Mutating a minibinder against a bacterial lipoyl-binding domain

Our target was a bacterial lipoyl-binding domain-containing protein, with this sequence: MSEQIELQTSGNMWKVLVKVGDTVTQGQDLFIMEVMKMEVPHQAGISGTVVEVNVKEGEEGLDAGMIAIVIE

Our starting point was this helical minibinder of 83 residues: SEAEREARRYARELRRDPGDVNAQQRFQVFMIERVARLVALEDAGAAADAVEREKERIMRRQGEVAQYDPKLRRTYRRNRARA

Co-folded model of the target and the binder:
Amino acid sequence: MSEQIELQTSGNMWKVLVKVGDTVTQGQDLFIMEVMKMEVPHQAGISGTVVEVNVKEGEEGLDAGMIAIVIE
Amino acid sequence: SEAEREARRYARELRRDPGDVNAQQRFQVFMIERVARLVALEDAGAAADAVEREKERIMRRQGEVAQYDPKLRRTYRRNRARA
Repeated sequence: MSEQIELQTSGNMWKVLVKVGDTVTQGQDLFIMEVMKMEVPHQAGISGTVVEVNVKEGEEGLDAGMIAIVIE
Repeated sequence: SEAEREARRYARELRRDPGDVNAQQRFQVFMIERVARLVALEDAGAAADAVEREKERIMRRQGEVAQYDPKLRRTYRRNRARA
């Protein structure tokens, strides 16, 4: 089973809390977006291992629809 | 409104069982959708005070849920401090 974490809005990447190889649990924060000066956390929907991280802390102008993280 | 009823429902679910990960995730998905609607409101040229009122509603709802989850409390306090 896998999950792809898709960005729902444009915005900036304030924090990335995981790296490839990390084991995560359902409900664990993966990254925090900055949208209109609000911090918006995104959580893992499943437990698993992070196999892709496609975002970097401080990256600006990210687009909605982008796949930020893949968990397997 | 439907959005307000939904927000109260999520807060009630989390008050009953703060450790319910599925309820936590439903709330987060709901709040992310509210932020997306706020972005769309601003892009459509809504008045600045309307945008700020909706932003304040979002942050207030996050703060309600943060009462039940100490990890979220720190994050949502930063949102208020930055507004």

The site ran along the target's strands and loops from Glu34 to Gln43, taking in neighbours such as Gln8 and Gln26. The binder's second and third helices met a hydrophobic patch around Met36 and Met38, while its fourth faced the acidic Glu34 and Glu39. All structures and outcomes here were computed, and none was checked by experiment. Each design was made from the best one so far, which I'll call the incumbent.

Introduced together, N22R and L38P were a large setback for predicted binding. Binder Asn22 had hydrogen-bonded to target Gln26, and binder Leu38 had rested on target Met36, but the variant could not be placed reliably. Proline probably disrupted the second helix, though the arginine may have contributed.

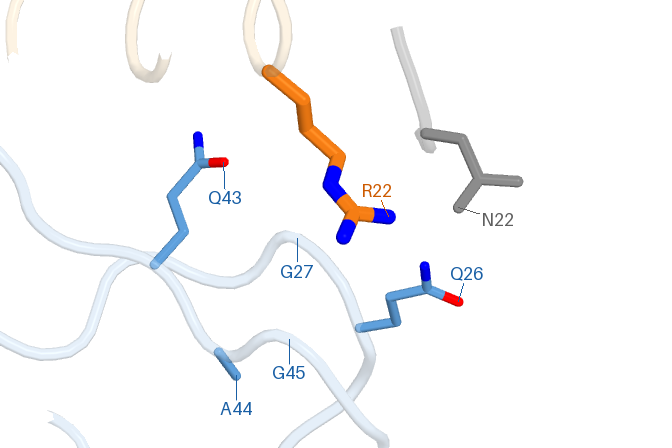
N22R overlaid on the earlier pose, with the old side chain gray, the new one orange, and target residues including Gln26 and Gln43 blue. Only one of the repeated predictions is pictured each time, with dashes for its possible hydrogen bonds; the text goes by what most predictions agree on, which may be fewer bonds.

The Q24H mutation left predicted affinity about where it was. Binder Gln24 had only grazed target Gln43, and histidine found no lasting partner, so there was apparently little to lose.

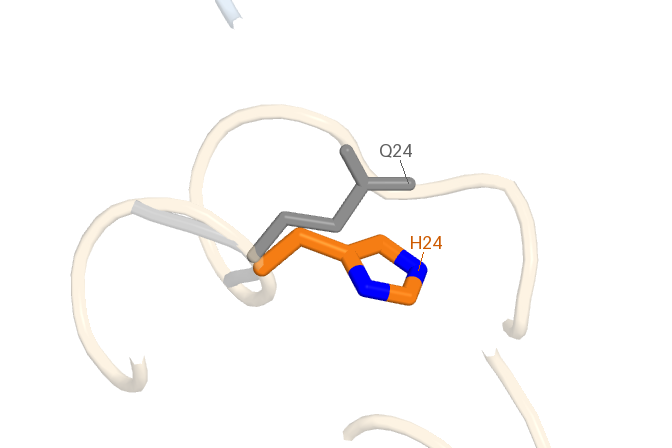
Q24H, with no target residue near enough to draw.

The form carrying L38A and L72D was predicted to perform far worse than the incumbent, and had no dependable docked position. Alanine cut back the side chain that met target Met36. Binder Leu72 had no regular target contact, but a charge there may have disturbed the binder's own fold.

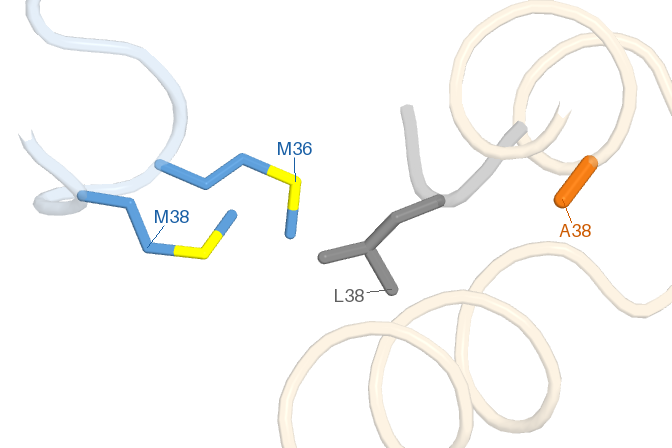
L38A overlaid on the earlier pose, beside target Met36 and Met38.

Benchmarked against the incumbent, the variant with V21M and M59Q ranked lower for predicted binding. Binder Gln59 still lay against target Met38, but Met21 gave up valine's contact with target Gln26, and binder Asn22 lost its hydrogen bond there too. Either that loosened edge or a polar amide beside methionine could have been responsible.

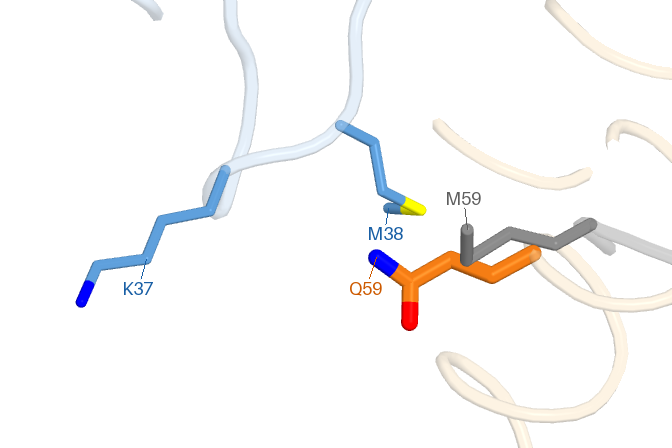
M59Q beside target Lys37 and Met38.

The computed outcome for A36G with K55R was a wash. Binder position 36 only skimmed the target before and after. Arginine kept lysine's contact with target Met38 but dropped its hydrogen bond to the Met36 backbone, suggesting that this bond was dispensable here.

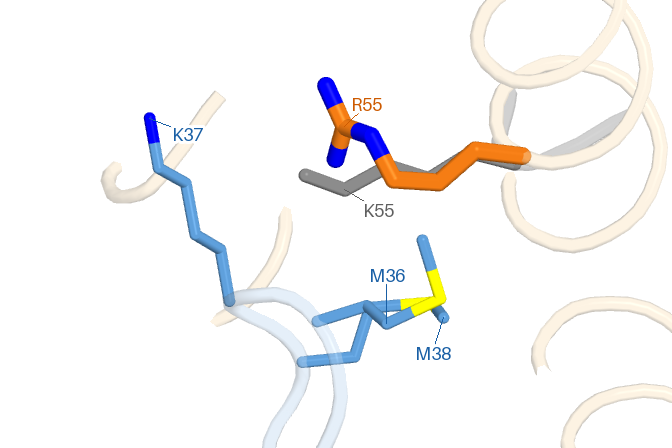
K55R beside target Met36, Lys37 and Met38.

Put into this binder, N22E and V39L were a neutral change for modelled binding. Glutamate lost asparagine's hydrogen bond to target Gln26, while leucine preserved valine's hydrophobic contact with target Met36.

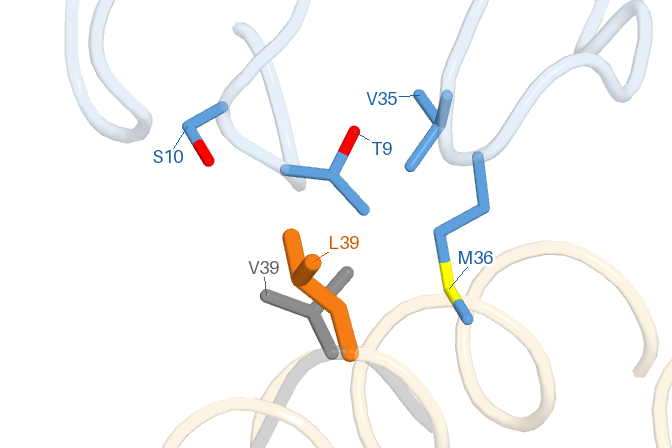
V39L with target Thr9, Val35 and Met36.

The Q28H mutation spared predicted affinity without improving it. Histidine leaned on target Gln43 as glutamine had, so the ring seemed to offer nothing new.

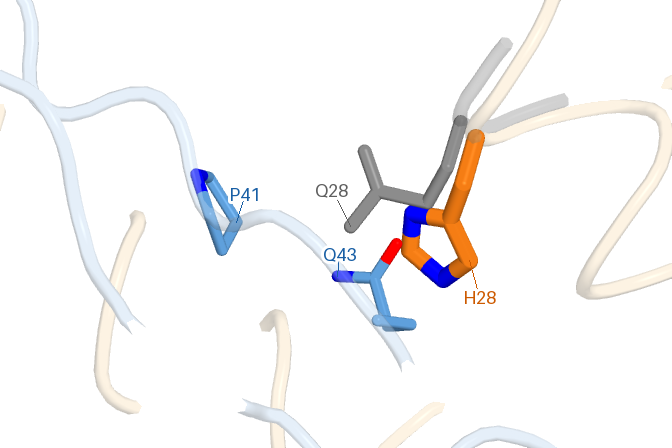
Q28H beside target Pro41 and Gln43.

Against the target, the V35A form was expected to perform on a par with the incumbent, still the starting design. Binder Val35 had nestled among target Val35, Met38 and Val40, which alanine scarcely reached. Binder Ile58 picked up a contact with Met38, perhaps making up for the missing bulk.

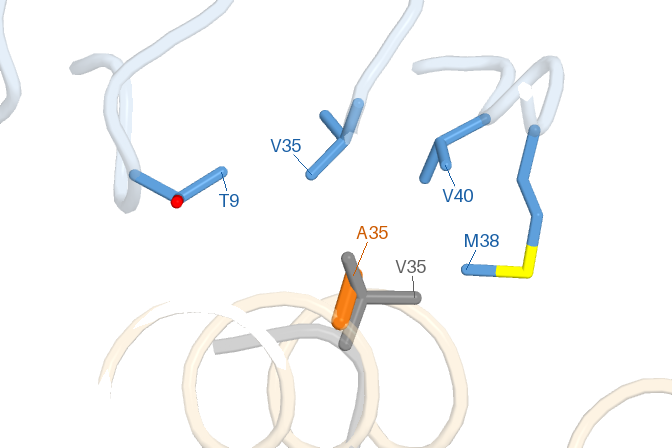
Binder V35A facing target Thr9, Val35, Met38 and Val40.

Set against the incumbent, the variant with E13L and Q62M ranked higher for predicted binding, and both mutations were carried forward. Binder Gln62 had brushed target Glu39, but neither new side chain held any consistent contact. Elsewhere, binder Lys71 came to rest on target Asp29. The benefit may have been indirect, and I can't assign it to either mutation.

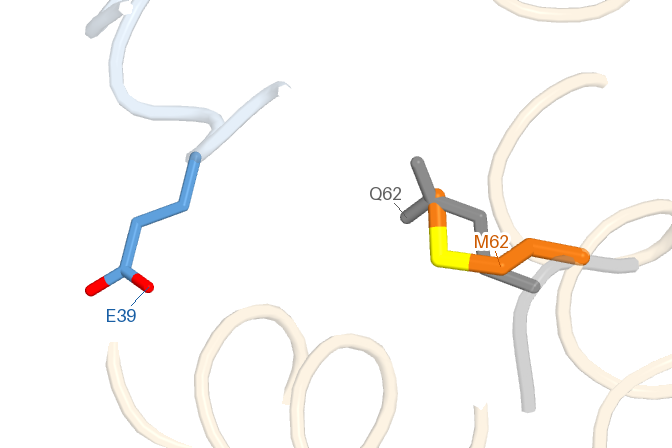
Q62M near target Glu39.

For R34Q with R61W, the predicted outcome was a gain, and this design became the incumbent. Neither position engaged the target before or after, and binder Gln25 actually lost its packing against target Gln26 and Gly27. The contacts did not explain this result.

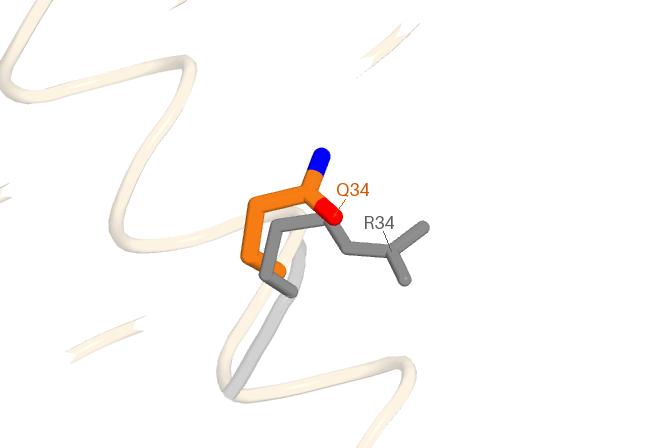
R34Q, with no target residue within drawing distance.

Added to that binder, A36Q and K71N were a major setback for predicted binding. Binder Lys71 had formed a salt bridge with target Asp29 and a hydrogen bond to the Gly27 backbone, and the shorter, uncharged asparagine made neither. Binder Gln36 bonded to the backbone of target Gln8, which alanine had only grazed. Meanwhile, binder Ile32 lost target His42, and binder Val39 lost target Thr9 and Met36. One new hydrogen bond apparently could not pay for all that.

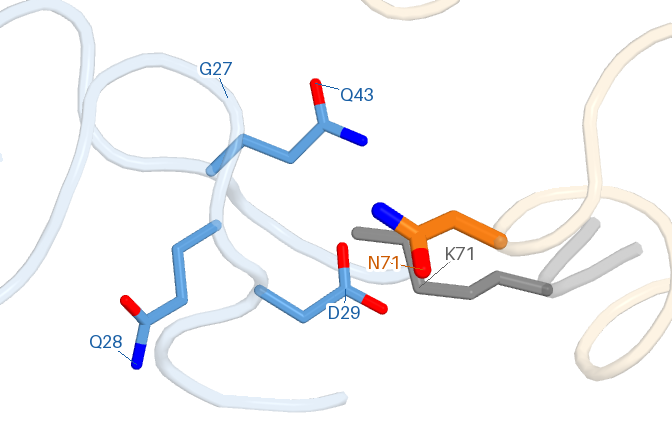
K71N with target Gly27, Asp29 and Gln43.

The L38Y mutation severely compromised predicted affinity. Leucine had touched target Met36, and tyrosine reached Met38 as well, while binder Lys55 lost its bond to the target's Met36 backbone. Since that bond had vanished harmlessly in the design with K55R, I suspect the larger, more polar ring simply suited this spot poorly.

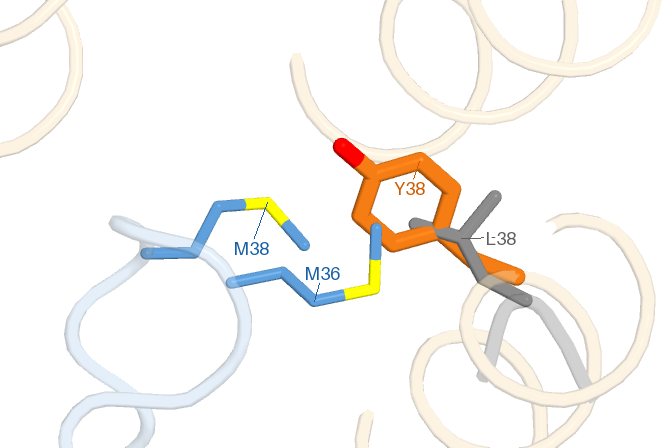
L38Y beside target Met36 and Met38.

The form with Q28K and R78E performed far worse than the incumbent in the predictions. Binder Gln28 had by now been hydrogen-bonding to the backbone of target Pro41, and lysine traded that for a salt bridge with target Asp29. Binder Lys71 lost its links to target Asp29 and Gly27, and binder Asn22 its bond to target Gln26. At binder position 78, a salt bridge to target Glu39 gave way to two neighbouring negative charges, a likely penalty, though not one tested alone.

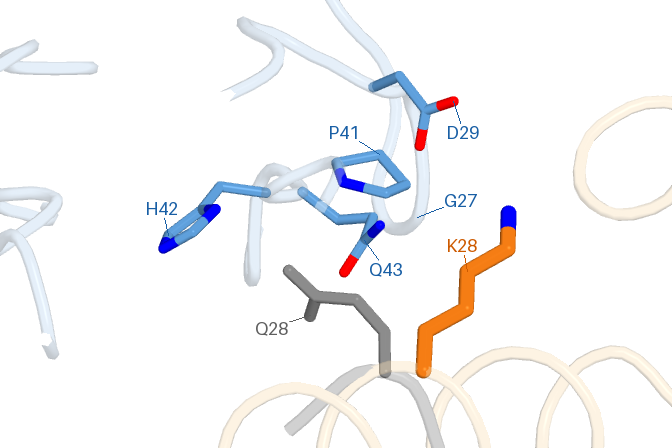
Q28K with target Asp29, Pro41 and Gln43.

Compared with the incumbent, the Q28N variant ranked far higher for predicted binding and took its place. Glutamine had bonded to the backbone of target Pro41 and lain against Gln43. Asparagine kept both interactions and added a hydrogen bond to the Gln43 backbone, while binder Gln25 regained contact with target Gly27. Here a single mutation earned the credit. Shortening the side chain by one carbon plausibly positioned its amide, which can both donate and accept hydrogen bonds, to match the exposed backbone of the strand.

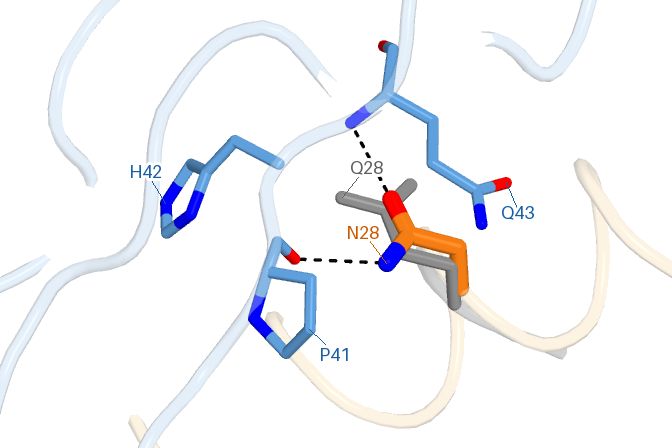
Q28N alongside target Pro41, His42 and Gln43.

The modelled outcome for N28H with K55M was a heavy loss. Histidine kept the bond to target Pro41 but lost the one to Gln43. Methionine touched target Met36 and Met38 without lysine's backbone bond, and binder Met59 came away from Met38. Binder Arg82 did gain a bond to the backbone of target Lys37. Because histidine had earlier only matched glutamine, giving up asparagine could explain much of the drop.

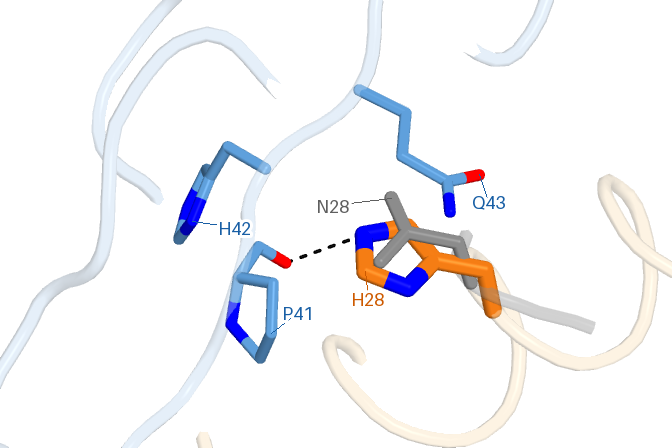
N28H alongside target Pro41, His42 and Gln43.

Introduced into the incumbent, V35W and R78H were a severe setback for predicted binding, leaving no trustworthy model of the complex. Tryptophan may have been too large for valine's place among target Val35, Met38 and Val40. Histidine, being mostly uncharged, was also unlikely to replace arginine's salt bridge to target Glu39.

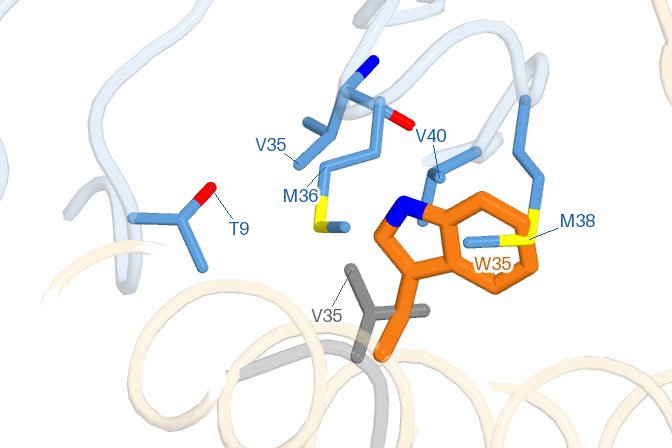
Binder V35W overlaid on the earlier pose, with target Val35, Met38 and Val40.

The I32F and R78H mutations together sharply reduced expected affinity. Phenylalanine kept isoleucine's contacts with target Gln8 and His42 and added Val40 and Pro41. Histidine sat against target Trp14, abandoning the salt bridge to Glu39. Binder Lys71 also lost its bridge to target Asp29, and binder Gln25 and Val39 lost some packing. Lost charge pairing, displacement by the bulky ring, or both could have been the cause.

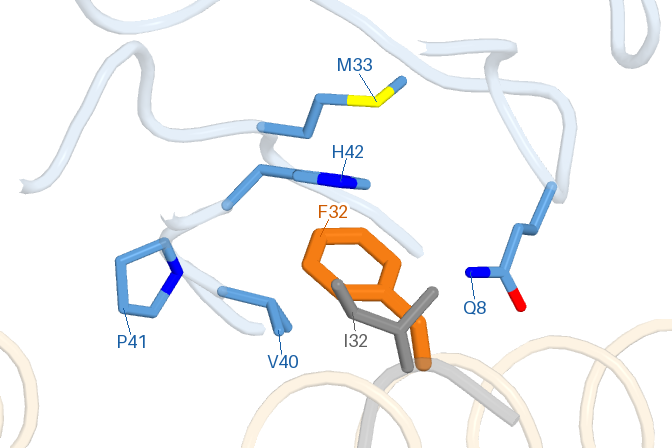
I32F among target Gln8, Val40, Pro41 and His42.

The form with E42A and D49G was predicted to do about as well as the incumbent, which stayed. Binder Glu42 had lain against target Met36 and alanine hardly reached it, while binder position 49 had no stable target contact either way. Both positions seemed peripheral.

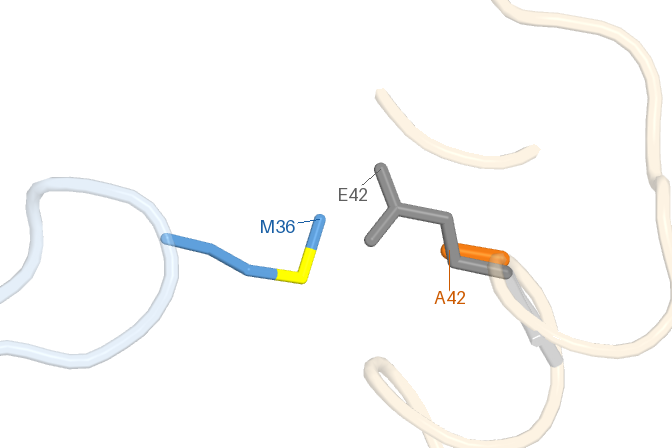
E42A near target Met36.

Benchmarked against the incumbent, the N79H variant ranked lower for computed binding. Binder Asn79 had fitted against target Met38 and Glu39 and bonded to the latter's backbone. Histidine instead bonded to Glu39 through its own backbone. Binder Thr75 and Tyr76 gained contacts with target Asp29 and Pro41 respectively, while binder Gln25, Val39 and Lys71 lost packing. The small amide may have helped keep the fourth helix aligned with the strand.

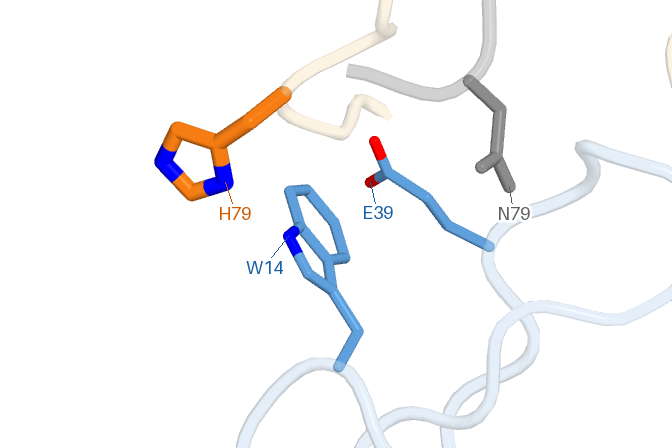
N79H with target Trp14 and Glu39, the old binder overlaid on the new pose.

The best design overall carried E13L, Q28N, R34Q, R61W and Q62M, and ranked far above the start for predicted binding, with a confidently modelled interface. This was its sequence: SEAEREARRYARLLRRDPGDVNAQQRFNVFMIEQVARLVALEDAGAAADAVEREKERIMRWMGEVAQYDPKLRRTYRRNRARA

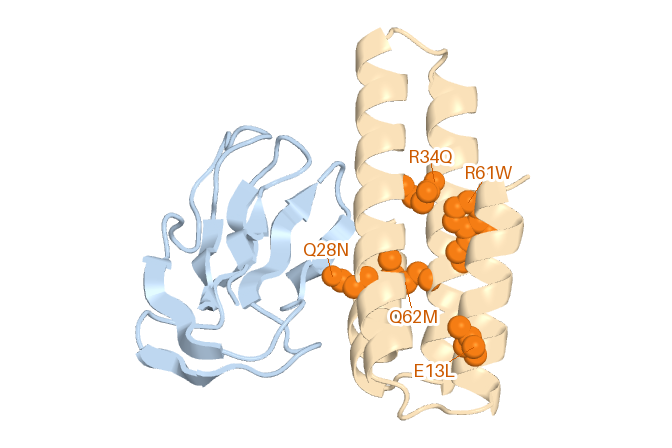
The whole final complex, with the target pale blue, the binder pale orange, and side chains that differ from the start as orange spheres.

So what did this target want? The predictions favored short amides that hydrogen-bonded to its backbone: binder Asn28 against target Pro41 and Gln43, and binder Asn79 against target Glu39. They also favored positive charges facing its acidic residues, with binder Lys71 at target Asp29, Arg78 at target Glu39, and Arg82 at target Glu34 and Glu39. That evidence was less direct, since Lys71 and Arg78 were only replaced alongside other mutations, and Arg82 never was.

Around target Met36 and Met38, the predictions favored modest hydrophobic side chains, especially binder Leu38, supported by Val35, Val39 and Met59, with binder Ile32 nearby at target His42. The binder tolerated alanine at 35 and leucine at 39, and the paired mutations at 13 and 62 and at 34 and 61 were worth keeping, for unclear reasons. The predictions argued against tyrosine at binder position 38 and histidine at 79 and, less certainly, against proline or alanine at 38, large rings at 32 or 35, and removing the positive charge at 71 or 78.